Biochemist: This site sets a mixed problem: greasy and aromatic side chains sit among several arginines, with polar loops alongside. A binder has to cover the oily surface without leaving the positive charges unanswered. The target is a helix-turn-helix transcriptional regulator from Chloroflexaceae, and the binder is a 66-residue, three-helix miniprotein. All structures and binding outcomes here are computed, not measured in a laboratory.

Target sequence: MRSNMYLLMGRKAQRENRRITLRTVADETNISYYTVNAIATERIREYPKDVLAELCTYFQCGVGDLLTLADVPDLPVEGGK

Starting binder sequence: SMSFDERMVASFNEVEARVKALAKKKGRKLSAKEIWKIIVETAKKYGLDKNLDLYKNLLKVLLKEQ

Modelled complex:
């Protein structure tokens, strides 16, 4: 699972003409800063359904906009590794 | 100075803007290689070139949305 959190934060910041940080997301949702940060940096192993629902509501998106499956490589990933 | 997450958000916005501008200038969609080059350059500018793993999904999204 890969997270689109930074993309969604950036797009929200542009729509609303304000800075959006991980602290902003935590302060404006019912989610701890630790959990928001873990989702954004892809260090979380479980996604509680309530957390997903709050983030999708906050970003006005679907779960598929917030999270995508990692690796079916349909892209050339150059760099030889 | 900007925190790690502030730099990530700013770099994602800059990548999006640069991709849109270059595609418009060229009059065509960008290749994965062209977008990835913009990503690497932008991440380096923000001191995030050790975190390129977090940009792989951005590449996928920008390719799909063109």
């Amino acid at each position: 699972m890969r997270s689109n959190m930074y993309l969604l934060m950036g797009r929200k910041a542009q729509r609303e003409n304000r800075r959006i940080t991980l602290r902003t997301v935590a302060d404006e949702t019912n989610i701890s800063y630790y959990t928001v940060n873990a989702i954004a940096t892809e260090r979380i192993r479980e996604y509680p359904k309530d957390v997903l629902a709050e983030l999708c509501t906050y970003f006005q998106c679907g779960v598929g906009d917030l999270l995508t499956l990692a690796d079916v490589p349909d892209l050339p990933v150059e760099g030889g590794k | 100075s900007m925190s790690f997450d502030e730099r990530m958000v700013a770099s994602f916005n800059e990548v999006e803007a640069r991709v849109k501008a270059l595609a418009k200038k060229k009059g065509r969609k960008l290749s994965a290689k062209e977008i990835w080059k913009i990503i690497v350059e932008t991440a380096k500018k923000y001191g995030l070139d050790k975190n390129l793993d977090l940009y792989k999904n951005l590449l996928k999204v920008l390719l799909k949305e063109q």

Biochemist: The start is the first lead. Take E65D, near the end of the binder's helix 3. What happens?

Structural biologist: It is predicted to bind worse, so the start remains the current lead. Binder E65 forms a salt bridge with target R11. With D65 the model finds no placement it can trust, so the new contacts can't be read. Aspartate keeps the negative charge but is one carbon shorter, which may leave it short of the arginine.

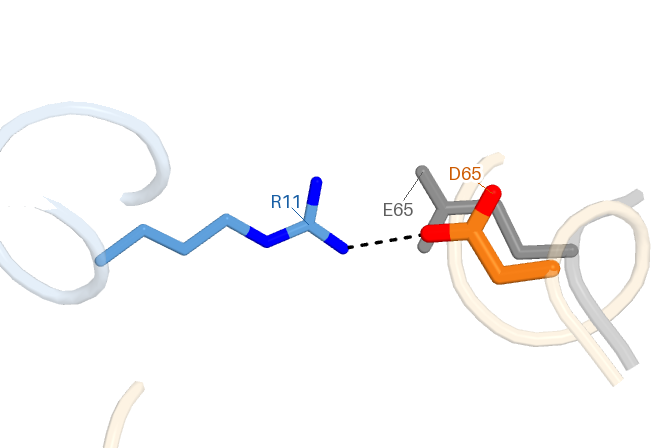
Close-up of E65D beside target R11, with the old side chain in gray, the new one in orange and the target in blue. Only one of the repeated predictions is pictured each time, with dashes for its possible hydrogen bonds; the discussion ignores those that don't recur across predictions.

Biochemist: The next design, also built on the start, pairs D53Y with E65D. Both positions are in helix 3.

Structural biologist: The modelled interaction gets weaker, and the start stays in the lead. D53 hydrogen-bonds to target R2 through its own backbone, not its acidic side chain, while E65 holds R11. Again there is no reliable pose to show what replaces these contacts. E65D is unfavorable by itself, so this pair says little about Y53.

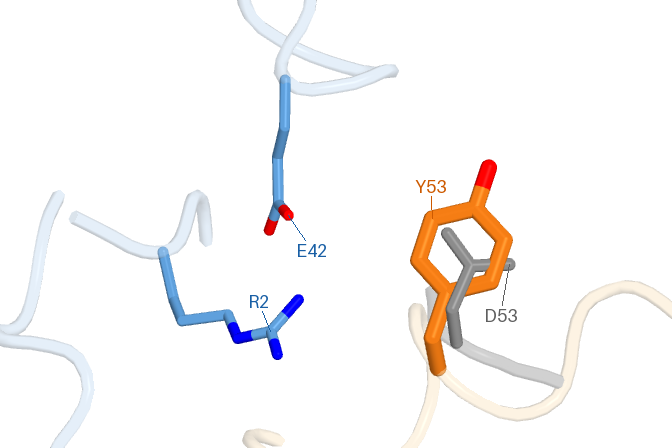
Close-up of D53Y with target residues R2 and E42.

Biochemist: Now D53Y comes with N13Q instead, again on the start. Position 13 is in helix 1.

Structural biologist: This one is predicted to bind better and becomes the current lead. N13 rests against target G10 and Q14. Q13 keeps both contacts, and its side chain adds a hydrogen bond to the backbone of G10. Glutamine has the same amide on a longer arm, which may help it reach. Y53 only grazes R2 and T41, and the two substitutions aren't separated here.

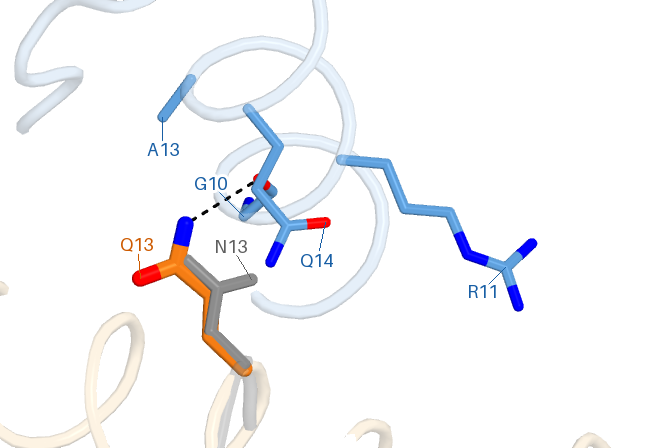
Close-up of N13Q with target residues G10, R11, A13 and Q14.

Biochemist: Stay at position 13 and make Q13S, alone, on the new lead.

Structural biologist: The prediction is worse binding, so Q13 stays. The hydrogen bond to the G10 backbone disappears, as does the contact with Q14, leaving S13 with a faint touch on G10. Serine is polar but probably too short to do glutamine's job. Binder L54, over in helix 3, also loses its contact with target E42.

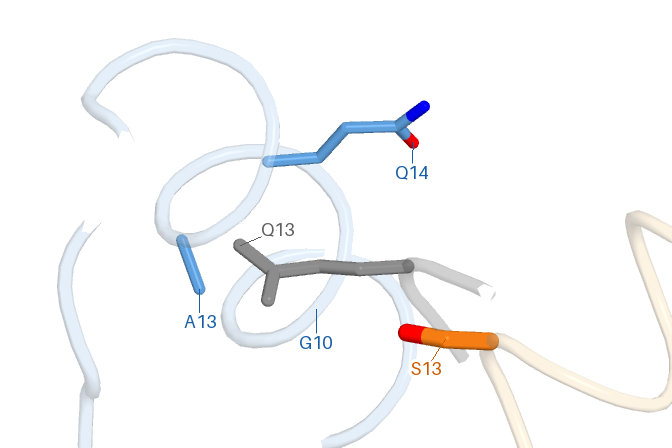
Close-up of Q13S with target residues G10, A13 and Q14.

Biochemist: Back to the end of helix 3, with E65K as the only substitution.

Structural biologist: It is predicted to bind far worse, and the lead doesn't change. E65 pairs with target R11, whereas K65 brings a second positive charge to the same place. Repulsion is the likely reason, though the model offers no dependable pose in which to see it.

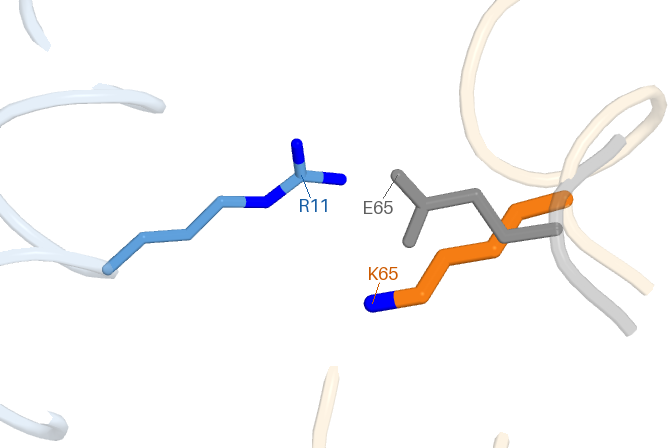
Close-up of E65K beside target R11.

Biochemist: Next is N57S, a single substitution in the middle of helix 3.

Structural biologist: The modelled interaction gets stronger, so S57 is carried forward. N57 lies against target R2 and hydrogen-bonds to N4 and T68. S57 keeps the bond to N4, and its side chain gains one to the backbone of S3. It gives up T68, but binder K60 now hydrogen-bonds there. The smaller polar side chain may simply suit this crowded loop better.

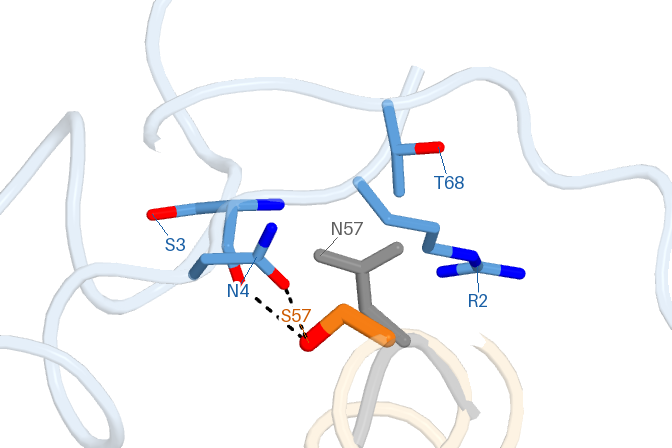
Close-up of N57S with target residues R2, S3, N4 and T68, the old binder laid onto the new pose.

Biochemist: Two helix 1 substitutions now go onto that lead together: F4L and E16Y.

Structural biologist: Binding is predicted to be far worse, and neither is kept. E16 rests on target L7 and forms a salt bridge with R11; Y16 only brushes the two. Tyrosine carries no negative charge to pair with the arginine, a plausible part of the loss. F4 has just a light contact with Y6 and T41, and L4 has none that lasts. Binder W36 and K56 pick up contacts with P76 and L75, but these evidently don't compensate.

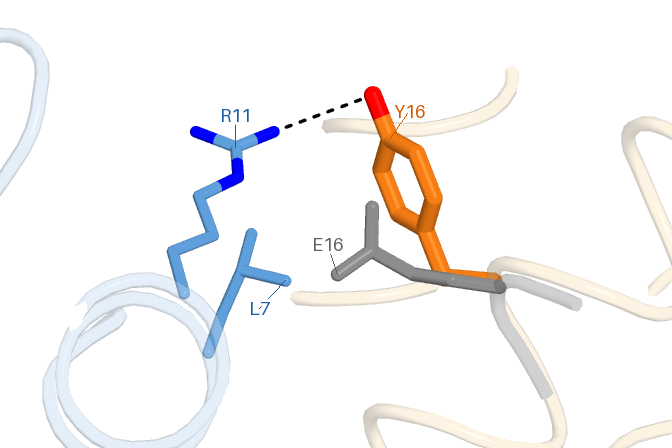
Close-up of E16Y with target residues L7 and R11.

Biochemist: How about D5L, near the start of helix 1, with K33M in helix 2?

Structural biologist: The pair is predicted to bind far worse, so the lead stands. The side chain of D5 hydrogen-bonds to the backbone of target L22 and also rests against that residue. Leucine's side chain can't make a hydrogen bond, which may matter here. K33 has no lasting contact with the target. No trustworthy pose emerges, and the two effects can't be formally separated.

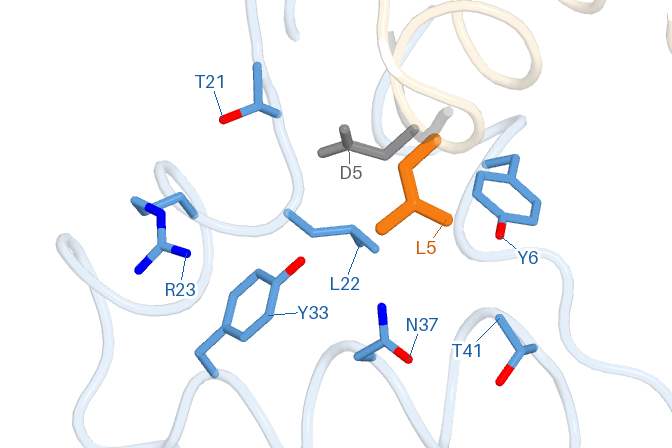
Close-up of D5L with target residues Y6, T21, L22, R23, Y33, N37 and T41.

Biochemist: Position 5 changes again in the next design, D5M, this time with Q13L.

Structural biologist: This too is much weaker in the predictions, and the lead is unchanged. Both original side chains hydrogen-bond to target backbone, D5 at L22 and Q13 at G10. Methionine and leucine offer oily surface instead, probably a poor exchange at these polar spots. The model can't place the variant with confidence, so the share of each substitution stays open.

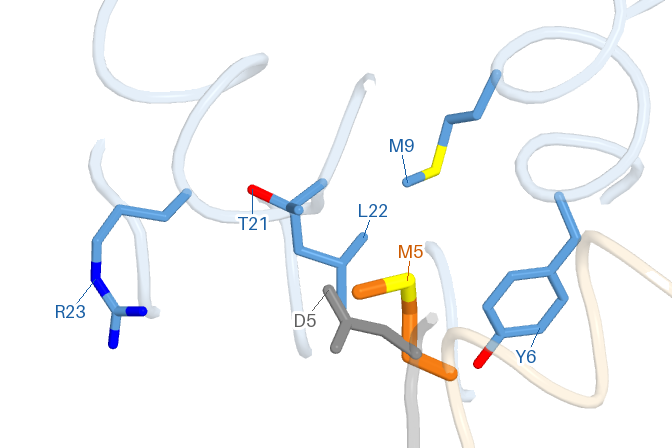
Close-up of D5M with target residues Y6, M9, T21, L22 and R23.

Biochemist: One residue along helix 1, consider E6Y alone.

Structural biologist: It is predicted to bind worse, so E6 stays. In the lead, E6 has a salt bridge with target R19 and lies against T21. Y6 on the binder still leans on R19 but loses contact with T21. An aromatic ring can cover an arginine, yet it can't neutralize the charge as glutamate does, which may explain the drop. Q13 also loses its contact with target Q14.

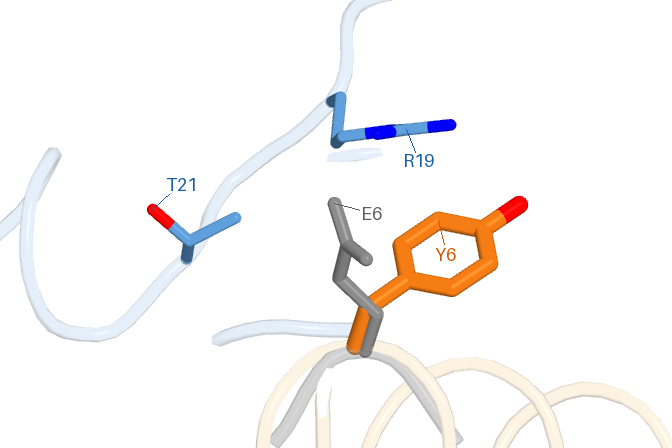
Close-up of E6Y with target residues R19 and T21.

Biochemist: The next design joins F12K in helix 1 to K56R in helix 3.

Structural biologist: The modelled interaction gets stronger, and both substitutions enter the current lead. K12 still lies along target Y6 and L7, as F12 does, perhaps because lysine has a long carbon chain. R56, like K56, remains a positive charge close to target R2. Elsewhere, D5 trades its hydrogen bond at the L22 backbone for one to Y6, and V9 also reaches Y6, while E6 lets go of T21. These shifts don't clearly explain the gain, and the pair isn't split.

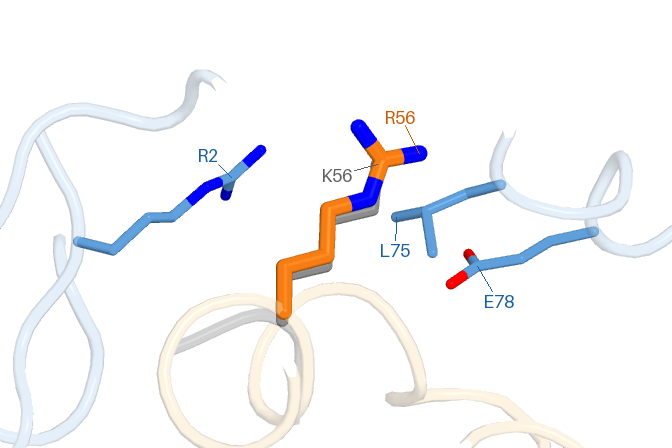
Close-up of K56R with target residues R2, L75 and E78.

Biochemist: On this lead, try E16D in helix 1 with L52M in helix 3.

Structural biologist: The design is predicted to bind far worse and is dropped. E16 touches target L7 and pairs with R11. D16 has the right charge on a shorter side chain, so reach may be the trouble. L52 has no lasting target contact in the lead. Without a dependable pose, the blame can't be assigned firmly.

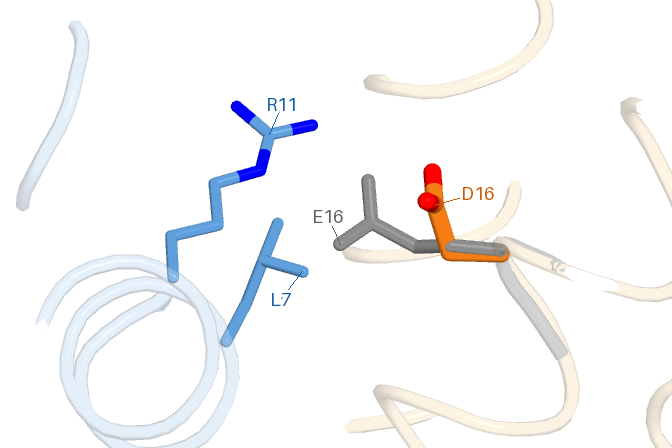
Close-up of E16D with target residues L7 and R11, the variant laid onto the earlier design's pose.

Biochemist: Now F4Y in helix 1 and V61A in helix 3, together.

Structural biologist: Predicted binding is worse, and the lead holds. V61 rests on target L7, while A61 hardly reaches it; the smaller side chain probably covers less of that oily surface. Position 4 makes only light contact either way, with Y4 near target Y6. Other helix 3 contacts go as well: L54 with T41 and E42, and S57 with the backbone of S3. The two substitutions can't be judged separately.

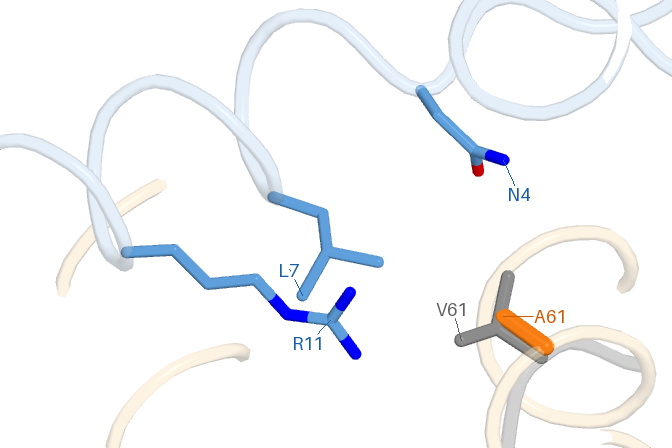
Close-up of V61A with target residues N4, L7 and R11.

Biochemist: Another alanine in helix 3, L59A, this time alone.

Structural biologist: Predicted binding is about the same, so the lead keeps L59. The leucine lies against target V72 and L75, and alanine leaves only a trace of that. Binder K60 gains a contact with target A70, which may offset some of the loss. In this model, at least, a large side chain at 59 isn't essential.

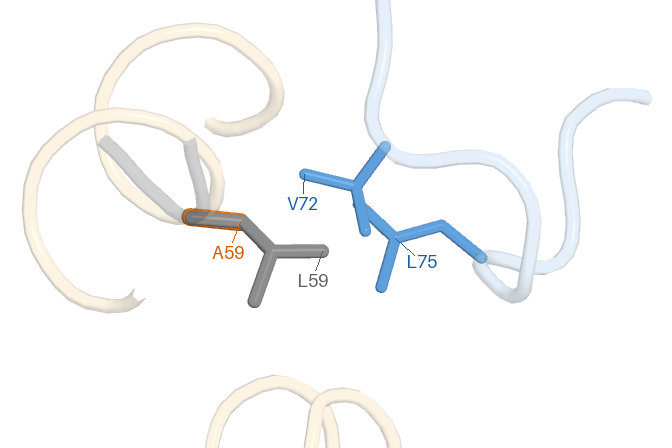
Close-up of L59A with target residues V72 and L75.

Biochemist: Return to helix 1 for M8V, a swap of one oily residue for another.

Structural biologist: It is predicted to bind worse, and M8 remains. Both side chains rest on target Y6, so the local contact doesn't explain the result. The visible losses are in helix 3, where L54 leaves T41 and E42, and S57 no longer bonds to the S3 backbone. Valine's smaller size may alter how the helices settle, but that is only an inference.

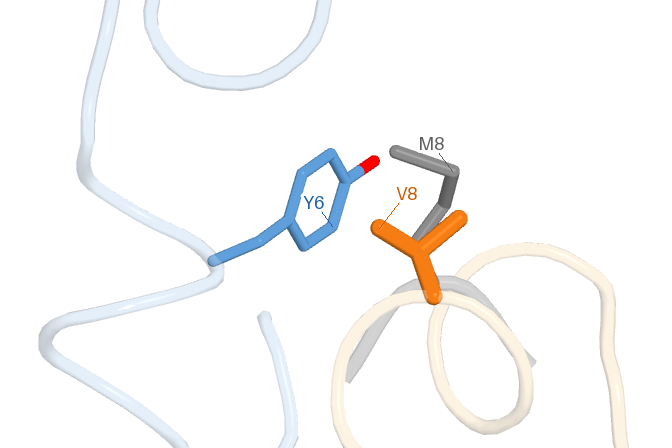
Close-up of M8V beside target Y6.

Biochemist: Then Q13N and Y53D together, which put both positions back to their starting residues.

Structural biologist: The modelled interaction gets much weaker, so Q13 and Y53 stay. N13 still touches target G10 but loses the hydrogen bond to its backbone and the contact with Q14. Asparagine's shorter arm fits that loss. D53, like Y53, only skims R2 and E42, and L59 loses V72. The result agrees with the earlier gain from the opposite pair, but still doesn't isolate position 53.

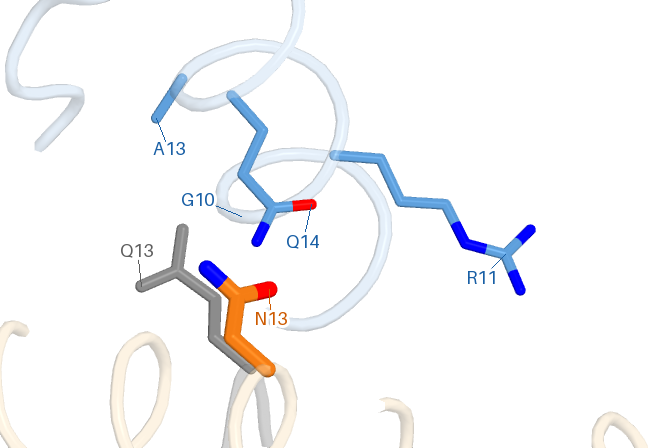
Close-up of Q13N with target residues G10, R11, A13 and Q14.

Biochemist: Which design comes out best overall, and what does it carry?

Structural biologist: The best is the current lead, with F12K, N13Q, D53Y, K56R and N57S. It is predicted to bind far better than the start, with a confidently modelled interface. Whether it binds in reality is unknown.

Final binder sequence: SMSFDERMVASKQEVEARVKALAKKKGRKLSAKEIWKIIVETAKKYGLDKNLYLYRSLLKVLLKEQ

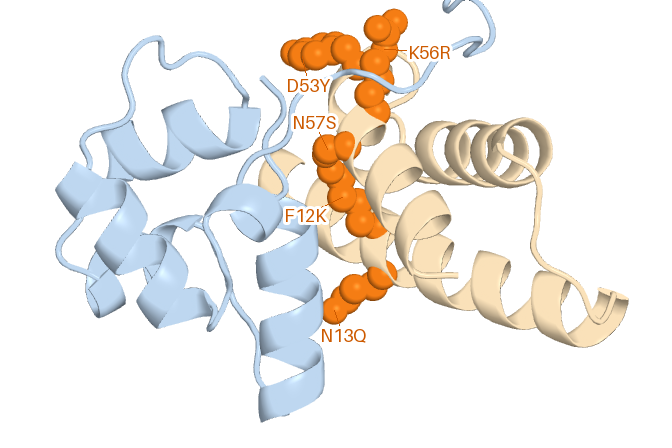
The whole final complex, target pale blue and binder pale orange, with the side chains that differ from the start as orange spheres.

Biochemist: So what does this target want from a binder?

Structural biologist: The predictions favor glutamates facing the arginines: E65 and E16 for R11, and E6 for R19. At 65, both a shorter acid and a reversed charge are unfavorable on their own. E6 is preferred to tyrosine. At 16, aspartate and tyrosine both do badly, though each arrives with a partner.

Polar contacts matter as well. Glutamine at 13 is favored for reaching the G10 backbone, with serine the clearest test against it. Serine at 57 beats asparagine by the S3 and N4 loop. Aspartate seems to suit position 5, near Y6 and L22, where oily replacements fare badly, but only in combinations.

For the greasy surface, the models favor methionine at 8 against Y6, and perhaps valine at 61 against L7. Position 59 tolerates alanine. K12 and R56 are favored only as a pair, and Y53 only alongside Q13, so their separate merits remain open.

What to avoid, on these predictions, is shortening or neutralizing the acids that meet arginines, placing a positive charge beside R11, or trading a hydrogen-bonding side chain for an oily one.